Engineer: The target is xyloside xylosyltransferase 1, possibly a single domain of it: MDSDLKFTTDIRNLFNLFHEFQPNNIIGIGRESQPVYRHVFWQYRHENPKTRVGDPPPHGLTGFNSGVLLLDLERMRKSKLFGQVLDENLPENLAKKYHFRGHLGDQDLYTLLHMEYNDMFYVLPCTWNRQLCTYWRDHGYKDVFDLYFKCDGKINVYHGNCNTPIPDNEG

The starting design is an 85-residue minibinder: MVELKELGDNIYEFKFGDEKITFYIHDLKAILAPNSDKIKKNFLIYFSLLLAKAVESESDIKKIVEKLKKEFEKILKEKKFKKIN

Computed backbone of the complex, before any changes:
């Protein structure tokens, strides 16, 4: 796999997670492990204090990290909604609804889609995309950081995002 | 501009400009690992949709890649990614 990822197991073991998809799931993707989207959606959260948007696991809509993706290609091809992502104003309308500011990346779009259409996504166990970056701990979110960053169990994929060294007893 | 590298065991590396996705494909399902540091807007979404469309009529990876290459070359000429800005 790519340079920012280290697999501790065969990638085909990840493939077995497609058996966990619910009927409406099209994309498997892991949660963002830092409170990035708690920050990004601060205005929406202020205006809607009971929202799950930006809240931590297990019940919150934390937002996603696109380092590892599972795609059901047949369901994706047949999805009218997902087909609208590039041919309609859907991304722009979702960004306005949730007060997303700035340039909309692919990960941000998946995050917005999840906030509106929960059933499209299978949420991967954190052990299949263990993100190591801790930048947000020291940039305003120390008090809630561990609610997002906690990941129990055997790590199958380490993700050295934000140039974070991946643990390696050879290194 | 567009390249495919076979890594073995149904694992491939697709390059589009500075963007790179390593992917595994089997039985109309795929696992993607994009080079997450510098993903251009819409690249991952375009790749996903075009891959989904390409596997509809063909399971031959070489033909799938040829379709992907043609569509991405067209996108480069037309700057289609700007639509989501």
């Amino acid at each position: 796999m790519d340079s920012d990822l280290k697999f501790t197991t065969d990638i085909r073991n990840l493939f077995n997670l497609f058996h966990e998809f619910q009927p409406n799931n099209i994309i498997g993707i892991g949660r963002e492990s830092q409170p990035v989207y708690r920050h990004v959606f601060w205005q929406y959260r202020h205006e809607n204090p009971k929202t799950r948007v930006g809240d931590p696991p297990p019940h919150g809509l934390t937002g996603f990290n696109s380092g590892v993706l599972l795609l059901d290609l047949e369901r994706m091809r047949k999805s009218k909604l997902f087909g609208q992502v590039l041919d309609e104003n859907l991304p722009e309308n979702l960004a306005k609804k949730y007060h997303f500011r700035g340039h909309l990346g692919d990960q941000d779009l998946y995050t917005l889609l999840h906030m509106e259409y929960n059933d499209m996504f299978y949420v991967l166990p954190c052990t299949w995309n263990r993100q190591l970056c801790t930048y947000w701990r020291d940039h305003g979110y120390k008090d809630v950081f561990d609610l997002y960053f906690k990941c129990d169990g055997k790590i199958n994929v380490y993700h050295g995002n934000c140039n974070t060294p991946i643990p390696d007893n050879e290194g | 501009m567009v390249e495919l590298k076979e890594l073995g065991d149904n694992i491939y590396e697709f390059k589009f400009g500075d963007e790179k996705i390593t992917f595994y494909i089997h039985d109309l399902k795929a696992i993607l690992a994009p080079n997450s540091d510098k993903i251009k807007k819409n690249f991952l979404i375009y790749f996903s949709l075009l891959l989904a469309k390409a596997v509809e009529s063909e399971s031959d990876i070489k033909k799938i890649v040829e379709k992907l290459k043609k569509e991405f070359e067209k996108i480069l000429k037309e700057k289609k990614f700007k639509k989501i800005n």

How does it sit?

Analyst: All structures and binding changes here are computed predictions, not measurements. Binder residues 28 to 32 form backbone hydrogen bonds with target L69, L71 and L73, and binder I31 lies in a hydrophobic patch beside them. The binder's first helix runs from target D106 across a largely nonpolar surface to R77.

Engineer: The first swap is L51→F, where the helix leucine rests against target L73. Does the mutant retain, exceed or fall short of the starting binding?

Analyst: It is predicted to fall short. The ring still meets L73, but binder S48 and A52 lose target M76 and L73 respectively. Despite new contacts elsewhere, the bulk may unsettle the helix. The start remains the working design.

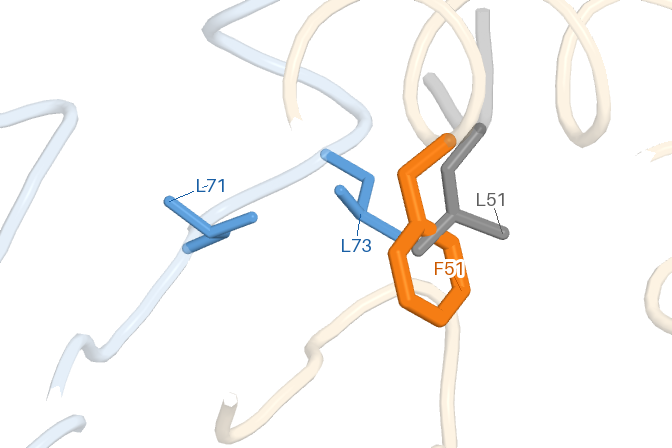
L51→F near target L71 and L73, with the old side chain gray, the new one orange and target residues blue. These views use one predicted model apiece and draw its polar contacts as dashes; the text counts only contacts that most of the models share.

Engineer: Binder L28, in a loop, shares a backbone hydrogen bond with target L73. Is L28→N an upgrade?

Analyst: It's a predicted sideways move, so leucine stays. Asparagine keeps that bond and adds one to target R77, which may only repay the cost of displacing water.

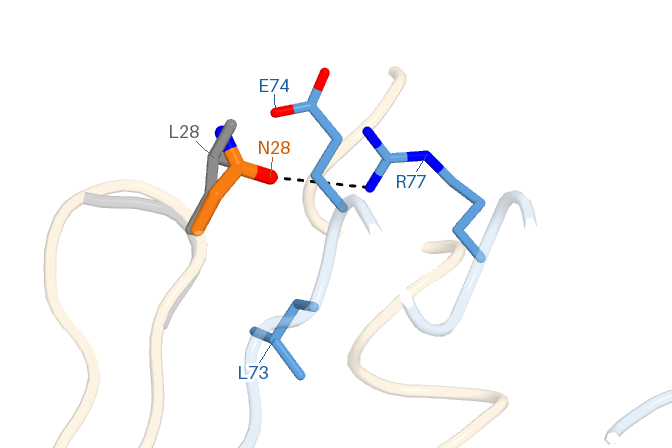
L28→N with target L73, E74 and R77.

Engineer: The helix's S48 touches target M76. How does S48→E affect complex formation?

Analyst: Complex formation is predicted to be disfavored. Glutamate reaches target L69 and L71 and hydrogen-bonds to Y110, but also approaches the negative D106. Crowding and repulsion probably outweigh the gains.

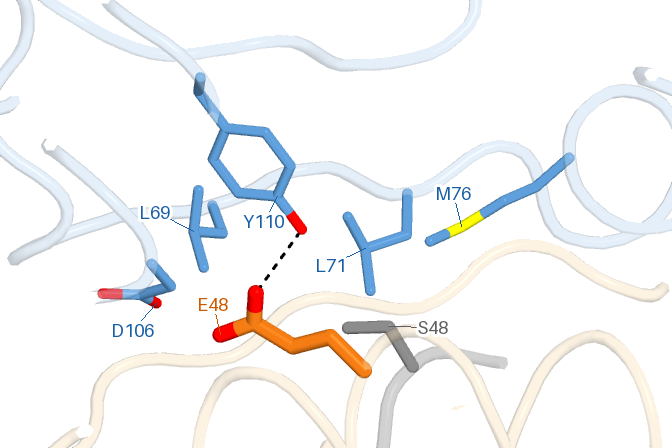
S48→E among target L69, L71, M76, D106 and Y110.

Engineer: Binder strand residue L32 bonds to the backbone of target L69 and lies against L69 and L71. Would L32→M bind any differently?

Analyst: Essentially no differently, as modelled. Methionine, also hydrophobic, makes the same contacts, and the swap isn't kept.

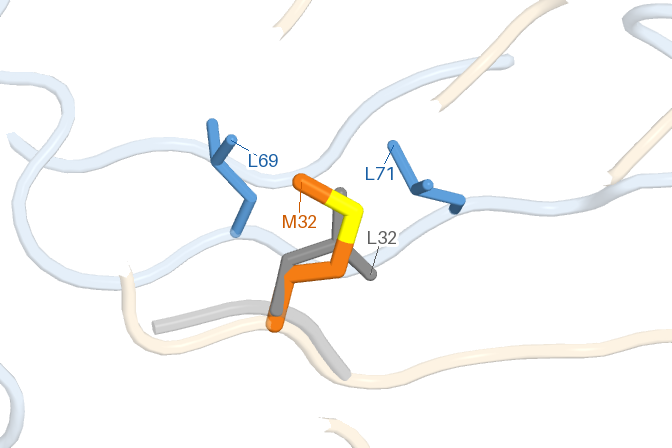
L32→M beside target L69 and L71.

Engineer: Near the binder's C-terminus, I84 just grazes target L86. What does I84→L do?

Analyst: It leaves predicted binding unchanged. Leucine makes no lasting target contact, which suggests a peripheral position.

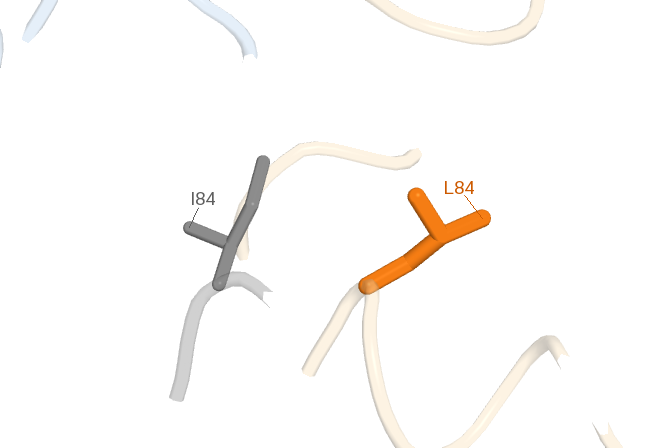
I84→L, with the old binder overlaid on the new pose and no target residue near enough to draw.

Engineer: Binder loop residue D37 sits near target D4, another negative charge. What's the outcome of D37→E?

Analyst: A predicted improvement. Glutamate lightly touches target N161 and C162. The charge is the same, so its extra length may let the carboxylate find a better position. This mutant becomes the working design.

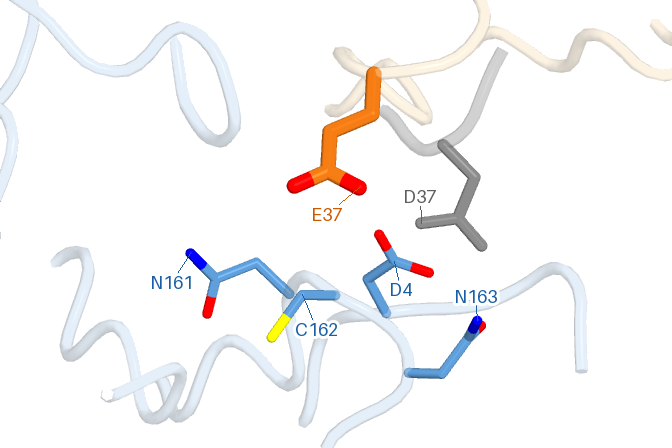
D37→E with target D4, N161, C162 and N163.

Engineer: In that design, binder loop residue N42 skims target L104, G105 and D106. Does N42→Y retain, exceed or fall short of its binding?

Analyst: It is expected to retain it. Tyrosine contacts target L86, G105 and L109, with a backbone hydrogen bond to D106, while binder L49 loses target L86. The changes may cancel, and asparagine stays.

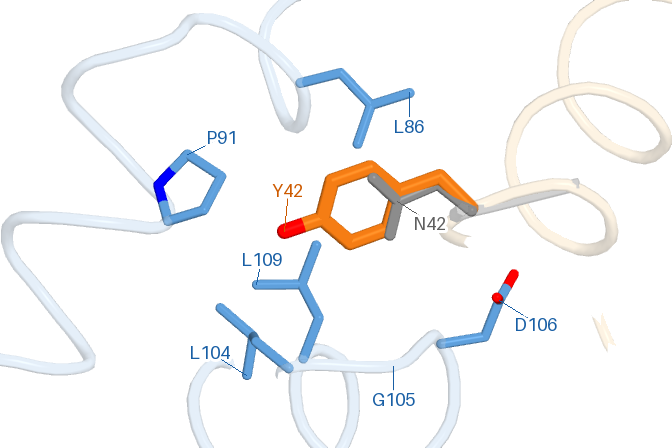
N42→Y near target L86, G105, D106 and L109.

Engineer: On the binder strand, I31 nestles among target I11, L14, F15 and L70. Is I31→H an upgrade?

Analyst: No, it's a large predicted downgrade. Histidine has the same neighbors, so the likely trouble is chemical: burying its polar nitrogens among nonpolar side chains costs their hydrogen bonds to water.

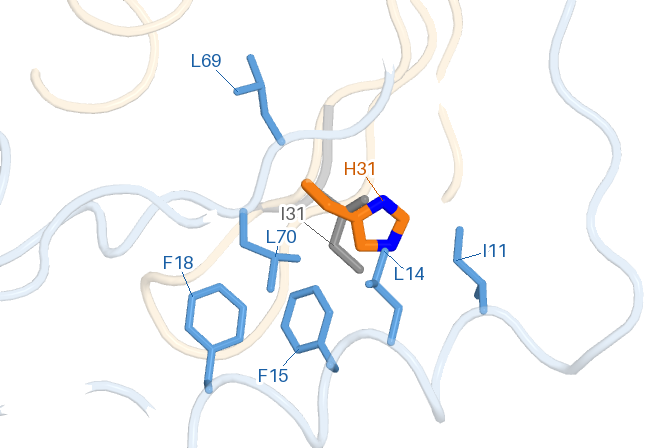
I31→H amid target I11, L14, F15 and L70.

Engineer: The helix's E56 forms a salt bridge with target R77. What does E56→K mean for complex formation?

Analyst: It is predicted to be disfavored. Lysine still lies against R77, but the salt bridge is gone. Replacing an attraction with two positive charges plausibly explains the loss.

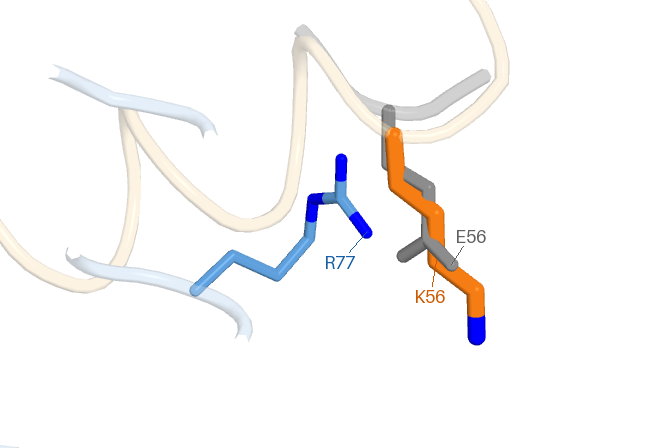
E56→K beside target R77.

Engineer: Binder Y46, also on the helix, leans on target L86. Would Y46→L bind any differently?

Analyst: No real difference is predicted. Leucine gives up L86 and only brushes target D106, so the ring's contact seems dispensable. The working design keeps tyrosine.

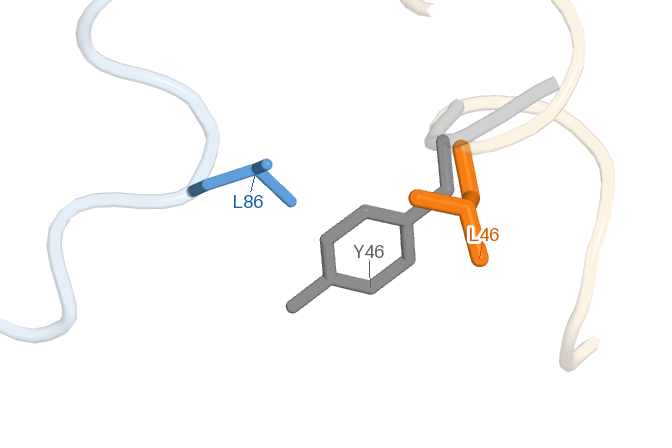
Y46→L with target L86.

Engineer: Binder I84 has no stable target contact in the working design. What does I84→F do?

Analyst: Computed binding is unchanged. The ring makes glancing contact with target V85, L86 and P91, apparently too little to matter.

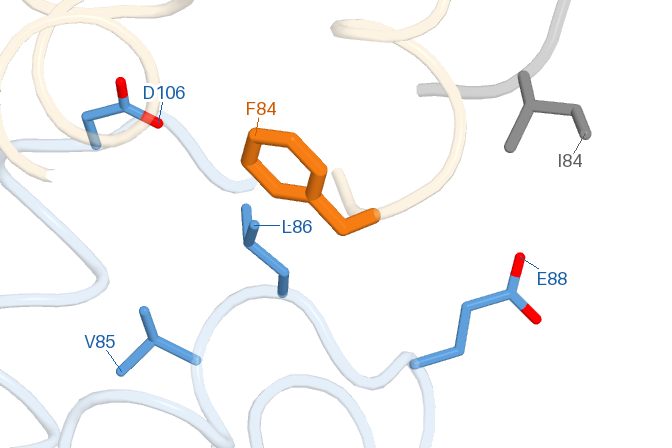
I84→F near target V85, L86, E88 and D106, with the old binder overlaid on the new pose.

Engineer: Binder strand residue A30 pairs its backbone with target L71 and touches L73. What's the outcome of A30→Y?

Analyst: A large reduction in predicted binding. Tyrosine keeps both contacts and also presses against target L71, but binder A52 loses target L73, and binder I45 and Y46 lose target L86. The ring may wedge the helix away.

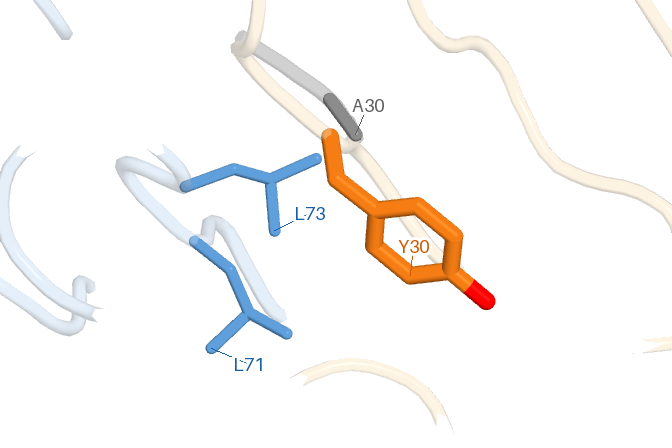
A30→Y against target L71 and L73.

Engineer: Binder loop residue S36 lightly touches target S66, G67 and H159. Does S36→T retain, exceed or fall short of the working design's binding?

Analyst: It retains it, by prediction. Threonine grazes target D4 instead, and binder N42 picks up target L86. Such small rearrangements seem to matter little, so serine stays.

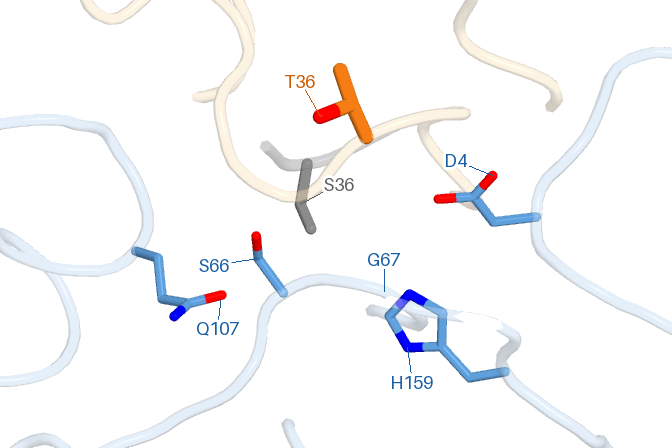
S36→T with target D4, S66, G67 and H159.

Engineer: L32→M comes up again, now alongside E37, with the leucine still against target L69 and L71. Is it an upgrade here?

Analyst: No, this time it's a predicted downgrade. Methionine keeps the same backbone bond and neighbors, so the contacts don't explain it. A swap that is neutral in one design may not be in another.

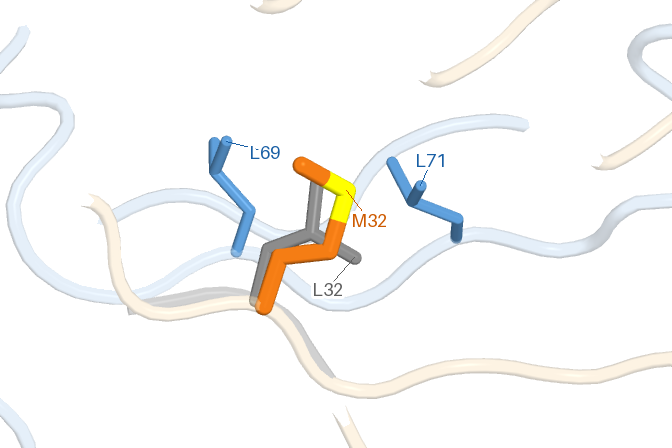
L32→M in the E37 design, beside target L69 and L71.

Engineer: Back at binder S48, which rests on target M76, how does S48→T affect complex formation?

Analyst: The prediction disfavors it. Threonine keeps M76 and adds target L71, but binder A52 loses target L73 and R77. With glutamate also worse, limited room is a plausible common cause.

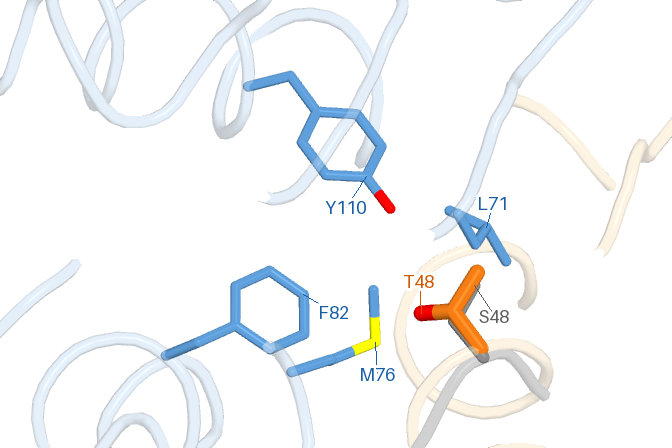
S48→T among target L71, M76, F82 and Y110.

Engineer: A30→I replaces the strand alanine that bonds to target L71 and touches L73. Would this mutant bind any differently?

Analyst: Yes, it is predicted to bind far more weakly. Like tyrosine, isoleucine keeps the backbone bond and adds side-chain contact with L71, while binder I45 and A52 lose target L86 and L73 respectively. Both results point to size as the problem.

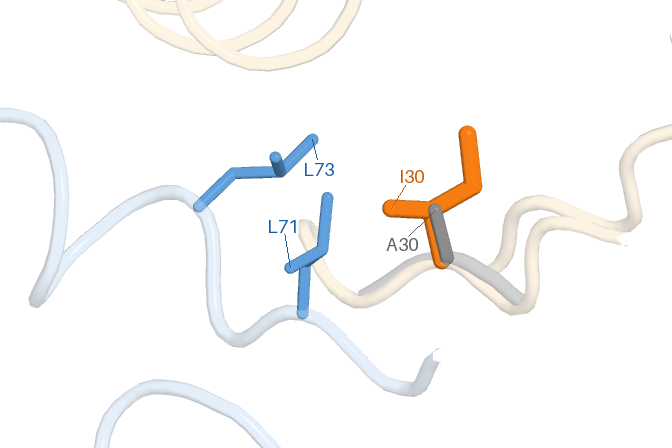
A30→I against target L71 and L73.

Engineer: The helix's A52 sits among target L73, M76 and R77. What does A52→Y do?

Analyst: It severely impairs modelled binding. Tyrosine loses L73 and extends to target F82, G83 and L86. The whole pose moves, and binder I45 and Y46 lose target L86. The ring probably cannot fit where the methyl group does.

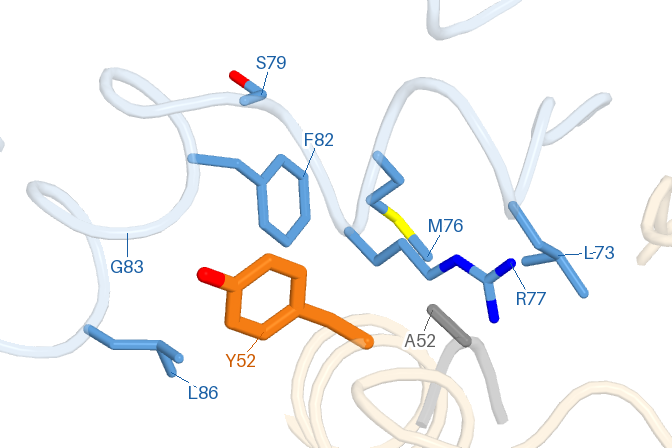
A52→Y with target L73, M76, R77, F82, G83 and L86.

Engineer: At the start of the binder helix, F43 only brushes target D106. What's the outcome of F43→M?

Analyst: An improvement in predicted binding, so it joins the working design. Methionine has the same faint contact with D106. A slimmer, flexible side chain might settle more easily, but the contacts offer no explanation.

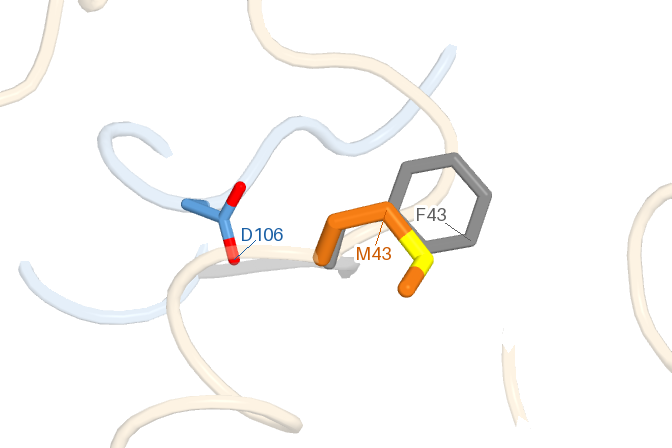
F43→M beside target D106.

Engineer: Which design comes out best overall?

Analyst: The one carrying D37→E and F43→M, which is predicted to bind better than the start and has a confidently modelled interface: MVELKELGDNIYEFKFGDEKITFYIHDLKAILAPNSEKIKKNMLIYFSLLLAKAVESESDIKKIVEKLKKEFEKILKEKKFKKIN

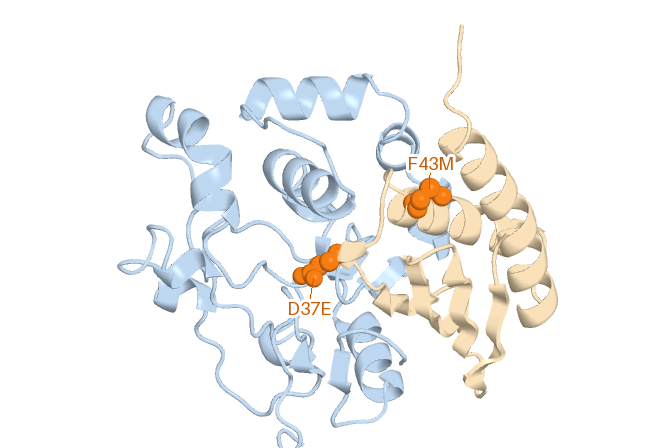
The final complex, with the target pale blue, the binder pale orange and the side chains from D37→E and F43→M as orange spheres.

Engineer: What does this target want from a binder?

Analyst: The predictions favor a strand paired with the backbone of target L69 to L73, with a helix seated close beside it. On the binder strand, they favor a tiny alanine at 30, a nonpolar isoleucine at 31 and leucine at 32. On the helix, hydrophobic L44 and I45 cover the surface around target Y110, positions 48 and 52 do best small, leucine beats phenylalanine at 51, and an acidic residue at 56 complements target R77.

They also prefer methionine at binder position 43, for unclear reasons, and glutamate at 37, which in the final model hydrogen-bonds to the backbone of target C162 while still lying near target D4. The swaps tried at binder positions 28, 36, 42, 46 and 84 make little predicted difference.

Above all, the predictions argue against bulk at binder positions 30 and 52 and a polar ring at 31, followed by larger residues at 48 and a positive charge at 56. They tend to favor keeping the strand and helix closely seated over adding contacts with a bigger side chain.